# Shaping a nanobody against an EthD domain-containing protein

The starting design is a 120-residue nanobody directed at an EthD domain-containing protein from leotiomyceta. All structures and binding outcomes described here come from computation, and none is an experimental observation.

Target sequence: MPAIITVAYPRPSGEVKFDLQYYLDKHMPLVSKTWGPSGLKSWTITEHSEGPYVIQAILQWESAGAFGTAAATEGGKEIFADVPNFTDLQPIVLTGEVKGTWSA

Starting nanobody: DVQLVESGGGLVQPGGSLRLSCAASGFTFSIIIMGWFRQAPGKEREFIGSILVSNGQTFYAVSEKGRFTISRDNSKNTLYLQMNSLRPEDTAVYYCAALARYGRRVDLYWGQGTLVTVSS

Predicted complex (target, then binder):
């Protein structure tokens, strides 16, 4: 079953400290290189001008099991260790099996 | 450092059940993911399943999903693997793993393993 993993960074009460340029130029390429061979199929990043979250990452995986495997190995170590380089925000993670799609 | 200690392994007949436990302890840490792996003689270590600590969601990599269930007791910092309908092919050393954060460092920790033997 294909799966979507959503990582969302909550909007803080004060100044937003999220280095979006580093995230796009360094972190997400590391994610692609590390997890692409493990079943990550694509990612999409959104910046939100309002609402409860400032940055959202939408990760398409070939399965939830593929994500679970990849995150629990040495590759996960590198990826999670890189997070302080772009933010001190604590993200939430939503996981779901794909139950339907449509494309124009 | 995080210390992981597995227990509950042993000899079981085909069709039997076992529950493995993995107790996590150590100085202050934040566990991101815990998981179970196994390694049969002469084979590579195989992923069984994991749990994302932040939301309790479980992930399973193998067709044994229907026979194996992962759960976690947050109050005891203990990961469980319930194994039912065991087969000789399930004979392996079973390992607990945890991805944990200490400040800016993230490390992957392994237990020493517990042997499960399934034979008549």
């Amino acid at each position: 079953m294909p799966a979507i993993i959503t990582v969302a960074y909550p909007r803080p009460s004060g100044e937003v400290k999220f280095d979006l340029q580093y995230y796009l130029d360094k972190h997400m390429p590391l994610v692609s290189k590390t997890w692409g061979p493990s079943g990550l199929k694509s990612w999409t990043i959104t910046e939100h001008s309002e609402g409860p979250y400032v940055i959202q990452a939408i990760l398409q995986w070939e399965s939830a099991g593929a994500f679970g495997t990849a995150a629990a190995t040495e590759g996960g170590k590198e990826i999670f260790a890189d997070v302080p380089n772009f933010t001190d925000l604590q993200p939430i993670v939503l996981t779901g099996e794909v139950k339907g799609t449509w494309s124009a | 450092d995080v210390q992981l200690v597995e227990s509950g392994g042993g000899l079981v007949q085909p069709g039997g059940s076992l529950r493995l436990s993995c107790a996590a302890s150590g100085f202050t840490f934040s566990i991101i993911i815990m998981g179970w792996f196994r390694q049969a003689p002469g084979k590579e270590r195989e992923f069984i399943g994991s749990i994302l600590v932040s939301n309790g969601q479980t992930f399973y990599a193998v067709s044994e999903k229907g026979r194996f269930t992962i759960s976690r007791d947050n109050s005891k910092n203990t990961l469980y693997l319930q194994m039912n309908s065991l087969r000789p092919e399930d004979t392996a050393v079973y390992y607990c793993a945890a991805l944990a954060r200490y400040g800016r460092r993230v490390d992957l920790y392994w237990g020493q393993g517990t042997l499960v033997t399934v034979s008549s």

Residues are numbered sequentially along each chain, not by an antibody scheme.

The nanobody lies across a helical surface and a neighbouring strand. Its CDR2 meets the strand, with L52 and N55 at target V93 and Q57 at target T95, while binder F59 reaches from T95 to the helical A64, F67 and G68. In CDR1, I32 rests on target F80 and I33 on A71 and A72, and framework F47 covers target G68 and T69. CDR3 runs along the target from T73 to N85, mixing nonpolar packing with hydrogen bonds and a salt bridge from binder D107 to target K77.

Each new design is compared with the working design, the best so far.

## L99→K/L108→Q

With the CDR3 swaps L99→K/L108→Q, the design ranks far lower. Binder L99 originally lies against target G76, K77 and F80, and binder L108 against T73 and E74. The variant cannot be placed reliably on the target. A lysine beside target K77 plausibly brings charge repulsion to a nonpolar contact, but the effects of the two swaps cannot be separated.

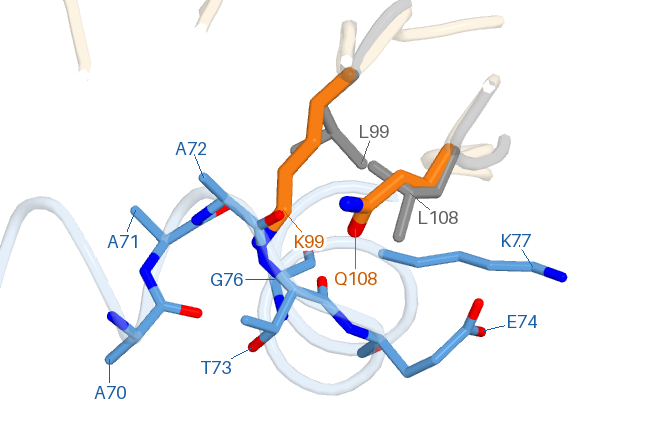
L99→K/L108→Q laid onto the earlier pose near target T73, E74, G76 and K77, with old side chains gray, new ones orange and target residues blue. In every panel, a dashed line is a polar contact in that particular model; the description keeps to bonds found in a majority of the models.

## R104→Y

The swap R104→Y ranks lower than the starting design. The CDR3 arginine leans on target P84 and hydrogen-bonds to N85, whereas tyrosine only grazes target A81. A rigid, neutral ring appears to be a poor substitute for a flexible, charged chain here.

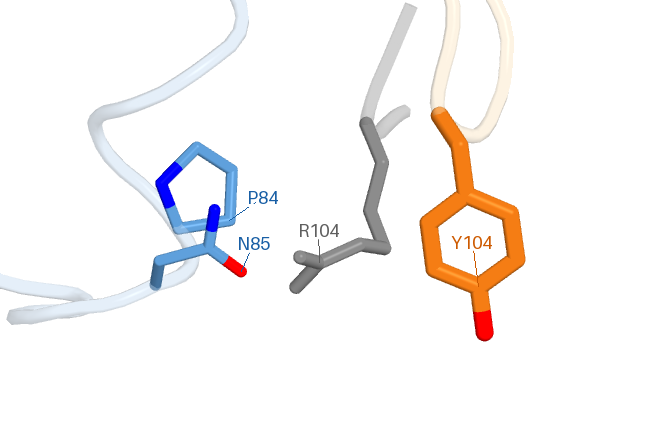
R104→Y beside target P84 and N85.

## L99→Y

Making L99→Y alone sends the design far lower in rank. No dependable pose emerges to show what becomes of the leucine's contacts with target G76, K77 and F80. Glycine lets a partner approach a helix closely, so the space over G76 may fit leucine yet be too tight for tyrosine.

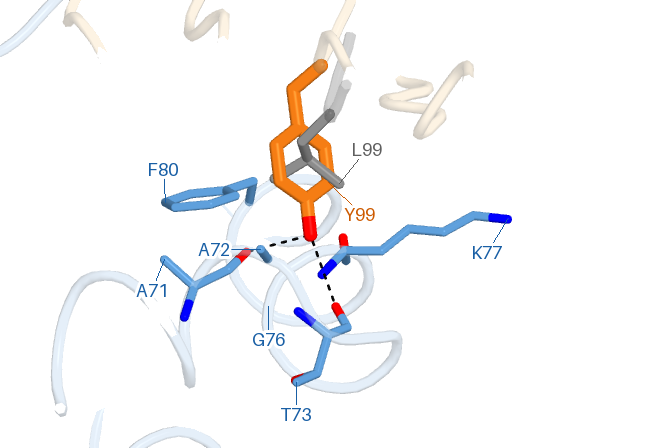
L99→Y with target A72, G76, K77 and F80.

## R104→K

The design carrying R104→K ranks about level with the start and is not kept. Like tyrosine, lysine gives up target P84 and N85 and merely brushes A81. Those lost contacts therefore do not explain the tyrosine result. Positive charge or flexibility, which lysine shares with arginine, may matter more.

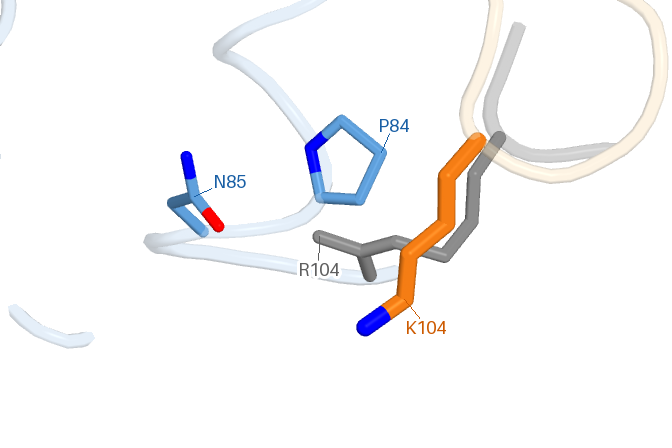
R104→K beside target P84 and N85.

## F59→W

Enlarging a CDR2 ring through F59→W gives a lower rank. Tryptophan keeps the phenylalanine's contacts with target F67 and T95 but loses A64 and G68. Nearby, binder F37 replaces binder I33 against target A72. The larger ring seems to sit less well between helix and strand.

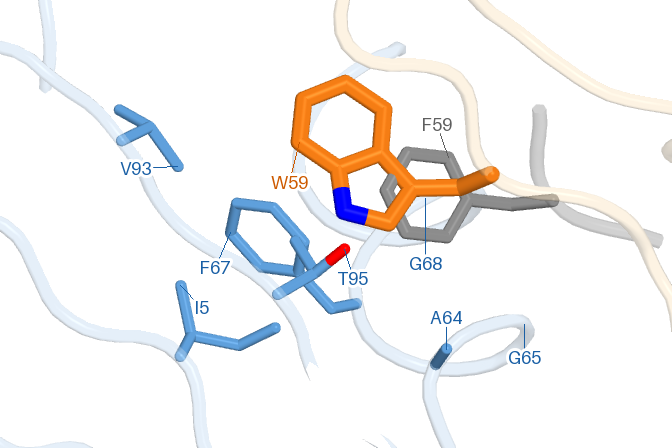
F59→W among target A64, F67, G68 and T95.

## R101→M

R101→M ranks lower. The CDR3 arginine hydrogen-bonds to the backbone of target F80, while methionine finds no lasting contact. Methionine is also long and flexible but has neither a charge nor a side-chain donor, which suggests that the polar tip is what counts.

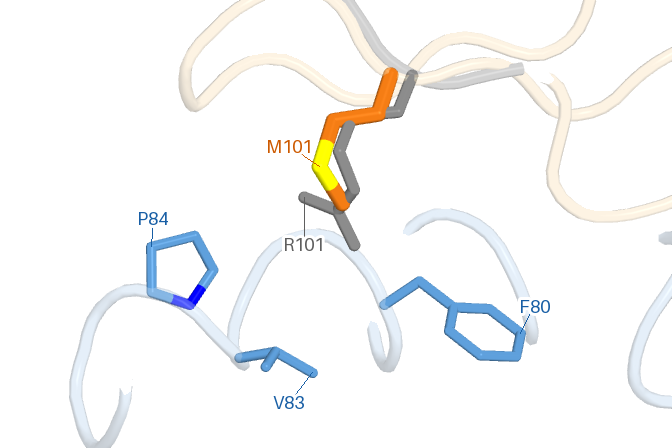
R101→M near target F80, V83 and P84.

## L108→H

The rank is essentially unchanged by L108→H, so the start remains the working design. Histidine preserves the leucine's packing against target T73 and E74 and adds hydrogen bonds to the backbone of A72 and T73. These may only repay the cost of taking polar groups out of water.

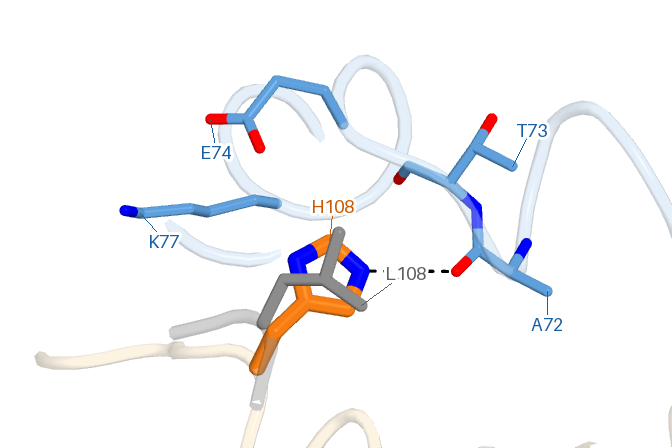
L108→H with target A72, T73, E74 and K77.

## S54→A/Q57→N

The CDR2 pair S54→A/Q57→N ranks far higher and becomes the working design. Binder S54 has no stable partner, but alanine rests against target Q90. At binder position 57, the shorter amide leaves target T95, settles against I92 and V93, and hydrogen-bonds to the V93 backbone.

The whole pose shifts. Binder N55 gains a bond to the backbone of target P91, and framework F37 meets target G68 and A72. Binder I32 leaves target F80, while binder I33 moves from target A71 and A72 to F80. A closer fit along the strand may underlie the gain, though this design cannot apportion it between the swaps.

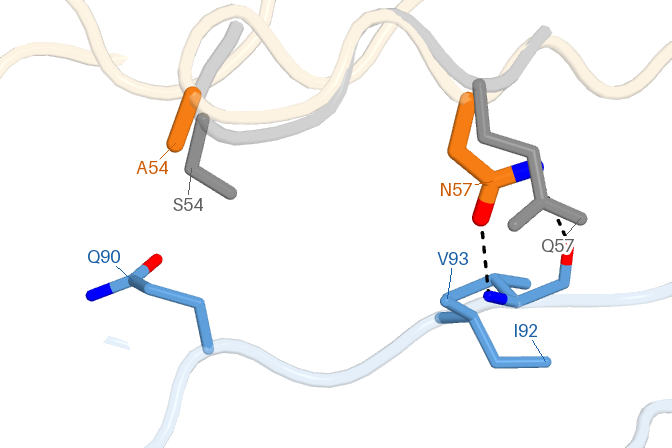
S54→A/Q57→N near target Q90, I92 and V93, with the old binder laid onto the new pose.

## I33→R

Against the new working design, I33→R ranks far lower. The CDR1 isoleucine touches the ring of target F80, and with arginine the nanobody's placement becomes uncertain. This nonpolar site probably has neither room for so long a chain nor a partner for its charge.

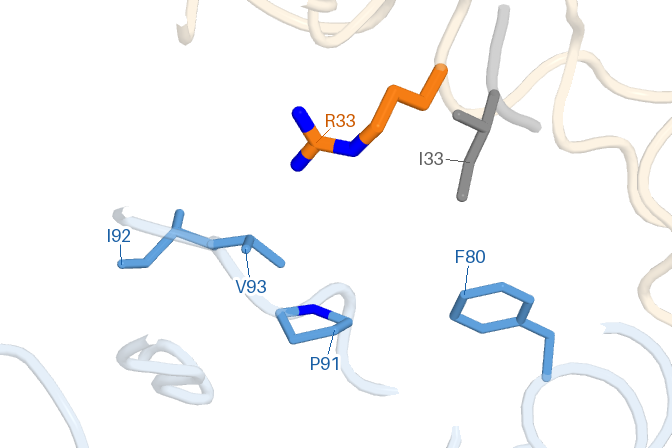
I33→R with target F80, P91, I92 and V93.

## N57→H

A lower rank follows N57→H. Histidine stays against target I92 but loses both the packing and the backbone hydrogen bond at V93. Its ring presumably cannot place a polar atom where the small amide does. A salt bridge forms between binder D107 and target K77 without making up the difference.

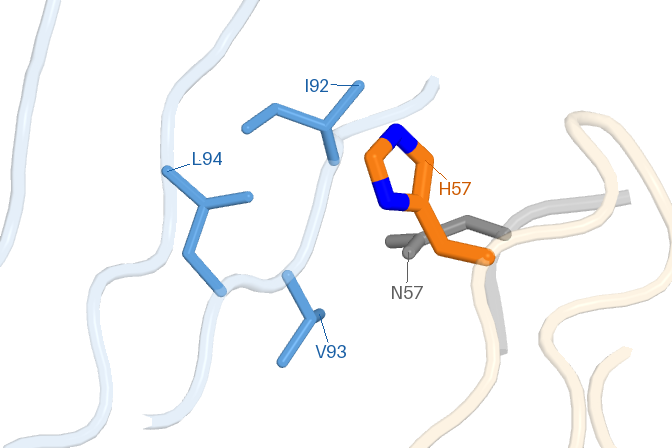
N57→H along target I92, V93 and L94.

## I33→V

The design with I33→V ranks higher, and the swap is carried forward. Although one carbon smaller, valine keeps target F80 and also reaches A71 and A72. Binder I32 returns to target F80, and framework F47 gains target T69. Binder F37 trades target G68 for T73, while binder A54 and F59 ease away from target Q90 and V93, respectively. The smaller side chain likely lets CDR1 settle more snugly on the helical surface.

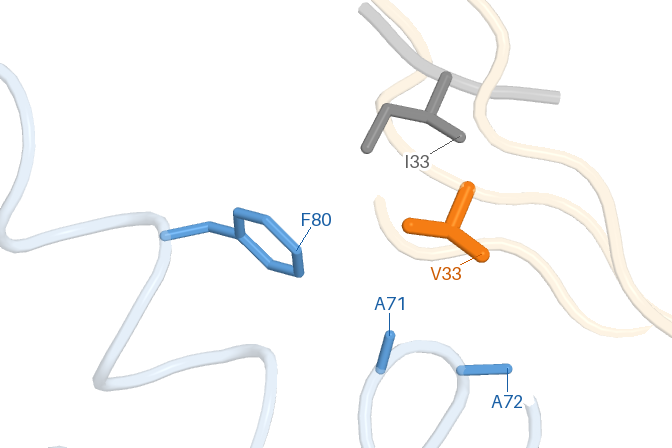
I33→V against target A71, A72 and F80.

## A54→T

With A54→T, the design ranks far lower. Alanine by now only skims target Q90, and threonine holds no contact, so the more telling changes lie next door. Binder N55 switches its backbone partner from target P91 to V93, and both it and binder N57 stop packing against V93. The β-branched threonine may distort the CDR2 turn that presents them.

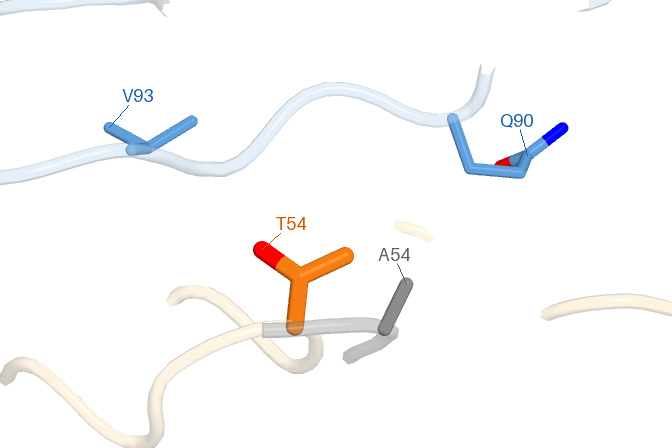
A54→T near target Q90 and V93.

## S30→T/L99→I

Together, S30→T/L99→I rank on a par with the working design and are not adopted. Binder position 30 has no persistent contact with either side chain. Isoleucine at 99 covers the same target residues as leucine, A72, G76, K77 and F80, although binder L108 loses K77. The site appears to accept either aliphatic isomer.

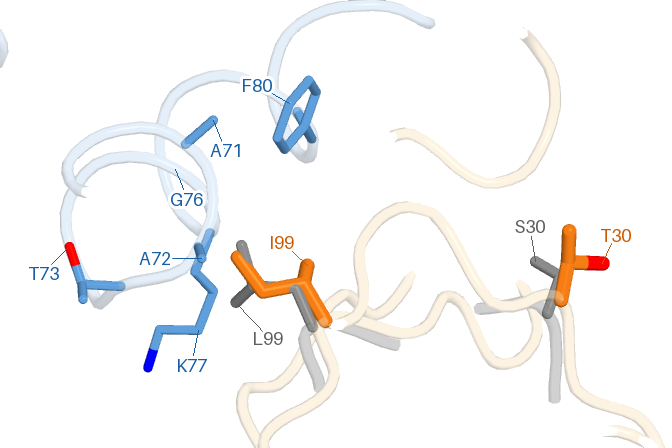
S30→T/L99→I, with target A72, G76, K77 and F80 drawn.

## N55→E

N55→E ranks higher and joins the working design. Asparagine bonds to the backbone of target P91, whereas glutamate bonds to target Q90, and both lie against V93. The longer reach and a carboxylate, a good hydrogen-bond acceptor, may suit this target loop better.

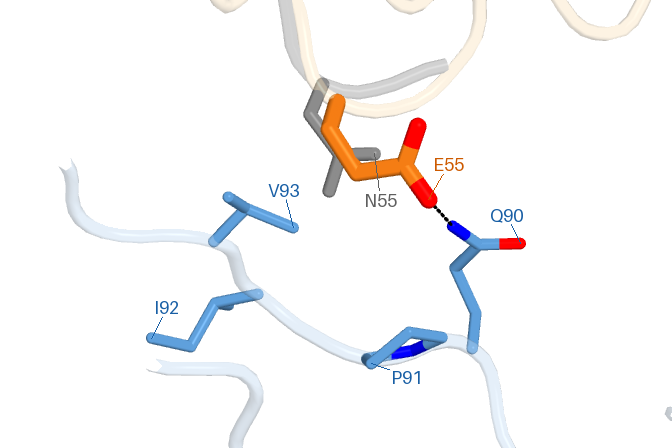
N55→E beside target Q90, P91, I92 and V93.

## N57→Q

Restoring the original residue with N57→Q ranks far lower. Glutamine goes back to target T95 and forfeits the packing and backbone hydrogen bond at V93. Since both side chains end in an amide, length is the likely cause. This swap isolates the value of binder N57 in the present setting, while leaving the contribution of S54→A unknown.

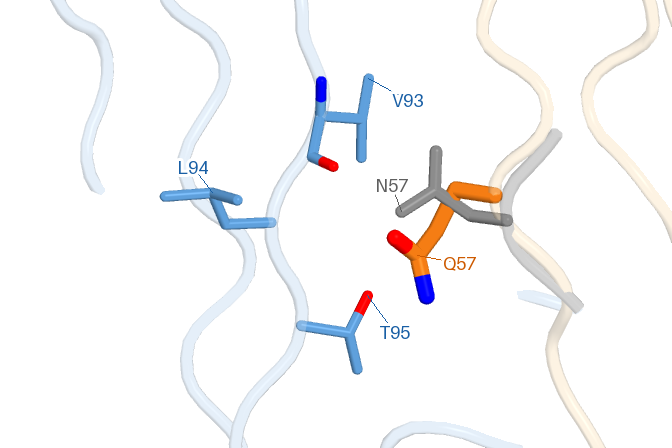
N57→Q along target V93, L94 and T95.

## L52→V/L108→Y

The combination L52→V/L108→Y ranks far lower. Binder L52 reaches target V93, but valine falls short. Binder E55 and N57 also lose their packing there, and E55 its bond to target Q90. In CDR3, tyrosine keeps target T73 and exchanges E74 and K77 for packing and a backbone bond at A72, while binder D107 pairs with target K77. The loosened CDR2 is a plausible cause, but neither swap is tested alone.

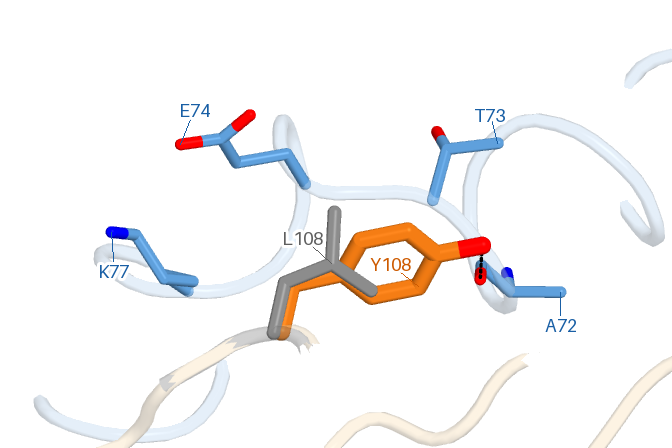
L108→Y with target A72, T73, E74 and K77.

## R101→V/V106→Y

The design bearing R101→V/V106→Y ranks far lower. In the working design, binder R101 bonds to the backbone of target F80 and rests on P84, while binder V106 nestles among target K77, F80 and A81. The variant yields no trustworthy pose. Loss of the arginine would fit the methionine result, and crowding by tyrosine may add to it.

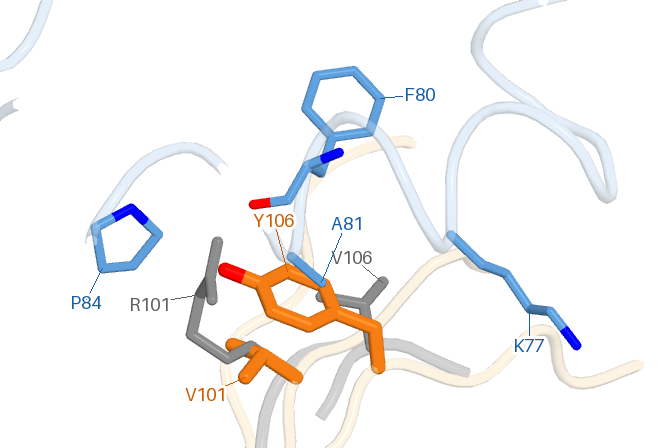
R101→V/V106→Y laid onto the earlier pose near target K77, F80, A81 and P84.

## The final design

The best design overall carries I33→V/S54→A/N55→E/Q57→N. It ranks far higher than the start, and its interface is predicted with confidence.

Final nanobody: DVQLVESGGGLVQPGGSLRLSCAASGFTFSIIVMGWFRQAPGKEREFIGSILVAEGNTFYAVSEKGRFTISRDNSKNTLYLQMNSLRPEDTAVYYCAALARYGRRVDLYWGQGTLVTVSS

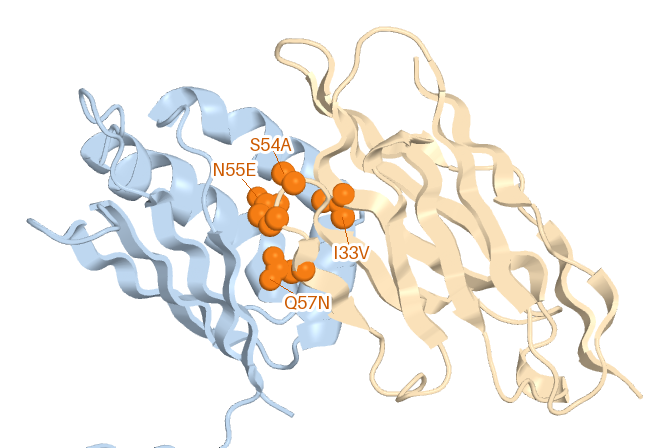
The whole final complex, with the target pale blue, the binder pale orange and side chains that differ from the start as orange spheres.

## What this target wants from a binder

Along the target's strand and adjoining loop, the predictions favor a CDR2 gathered around target V93. On the binder, that means a short amide at 57 to bond to the strand backbone, glutamate at 55 to reach target Q90, alanine over threonine at 54, and probably leucine at 52. Phenylalanine at 59 spans strand and helix better than tryptophan.

On the helical surface around target A72, G76 and F80, they favor modest aliphatic side chains: valine at binder 33 and leucine or isoleucine at 99, alongside the retained I32 and V106. Toward the edge, arginine is preferred at binder 101, arginine or lysine serves at 104, and leucine or histidine at 108.

The predictions argue against bulky or positively charged side chains at binder 33 and 99, and against swaps that draw CDR2 off target V93. An added hydrogen bond or salt bridge does not by itself ensure better predicted binding.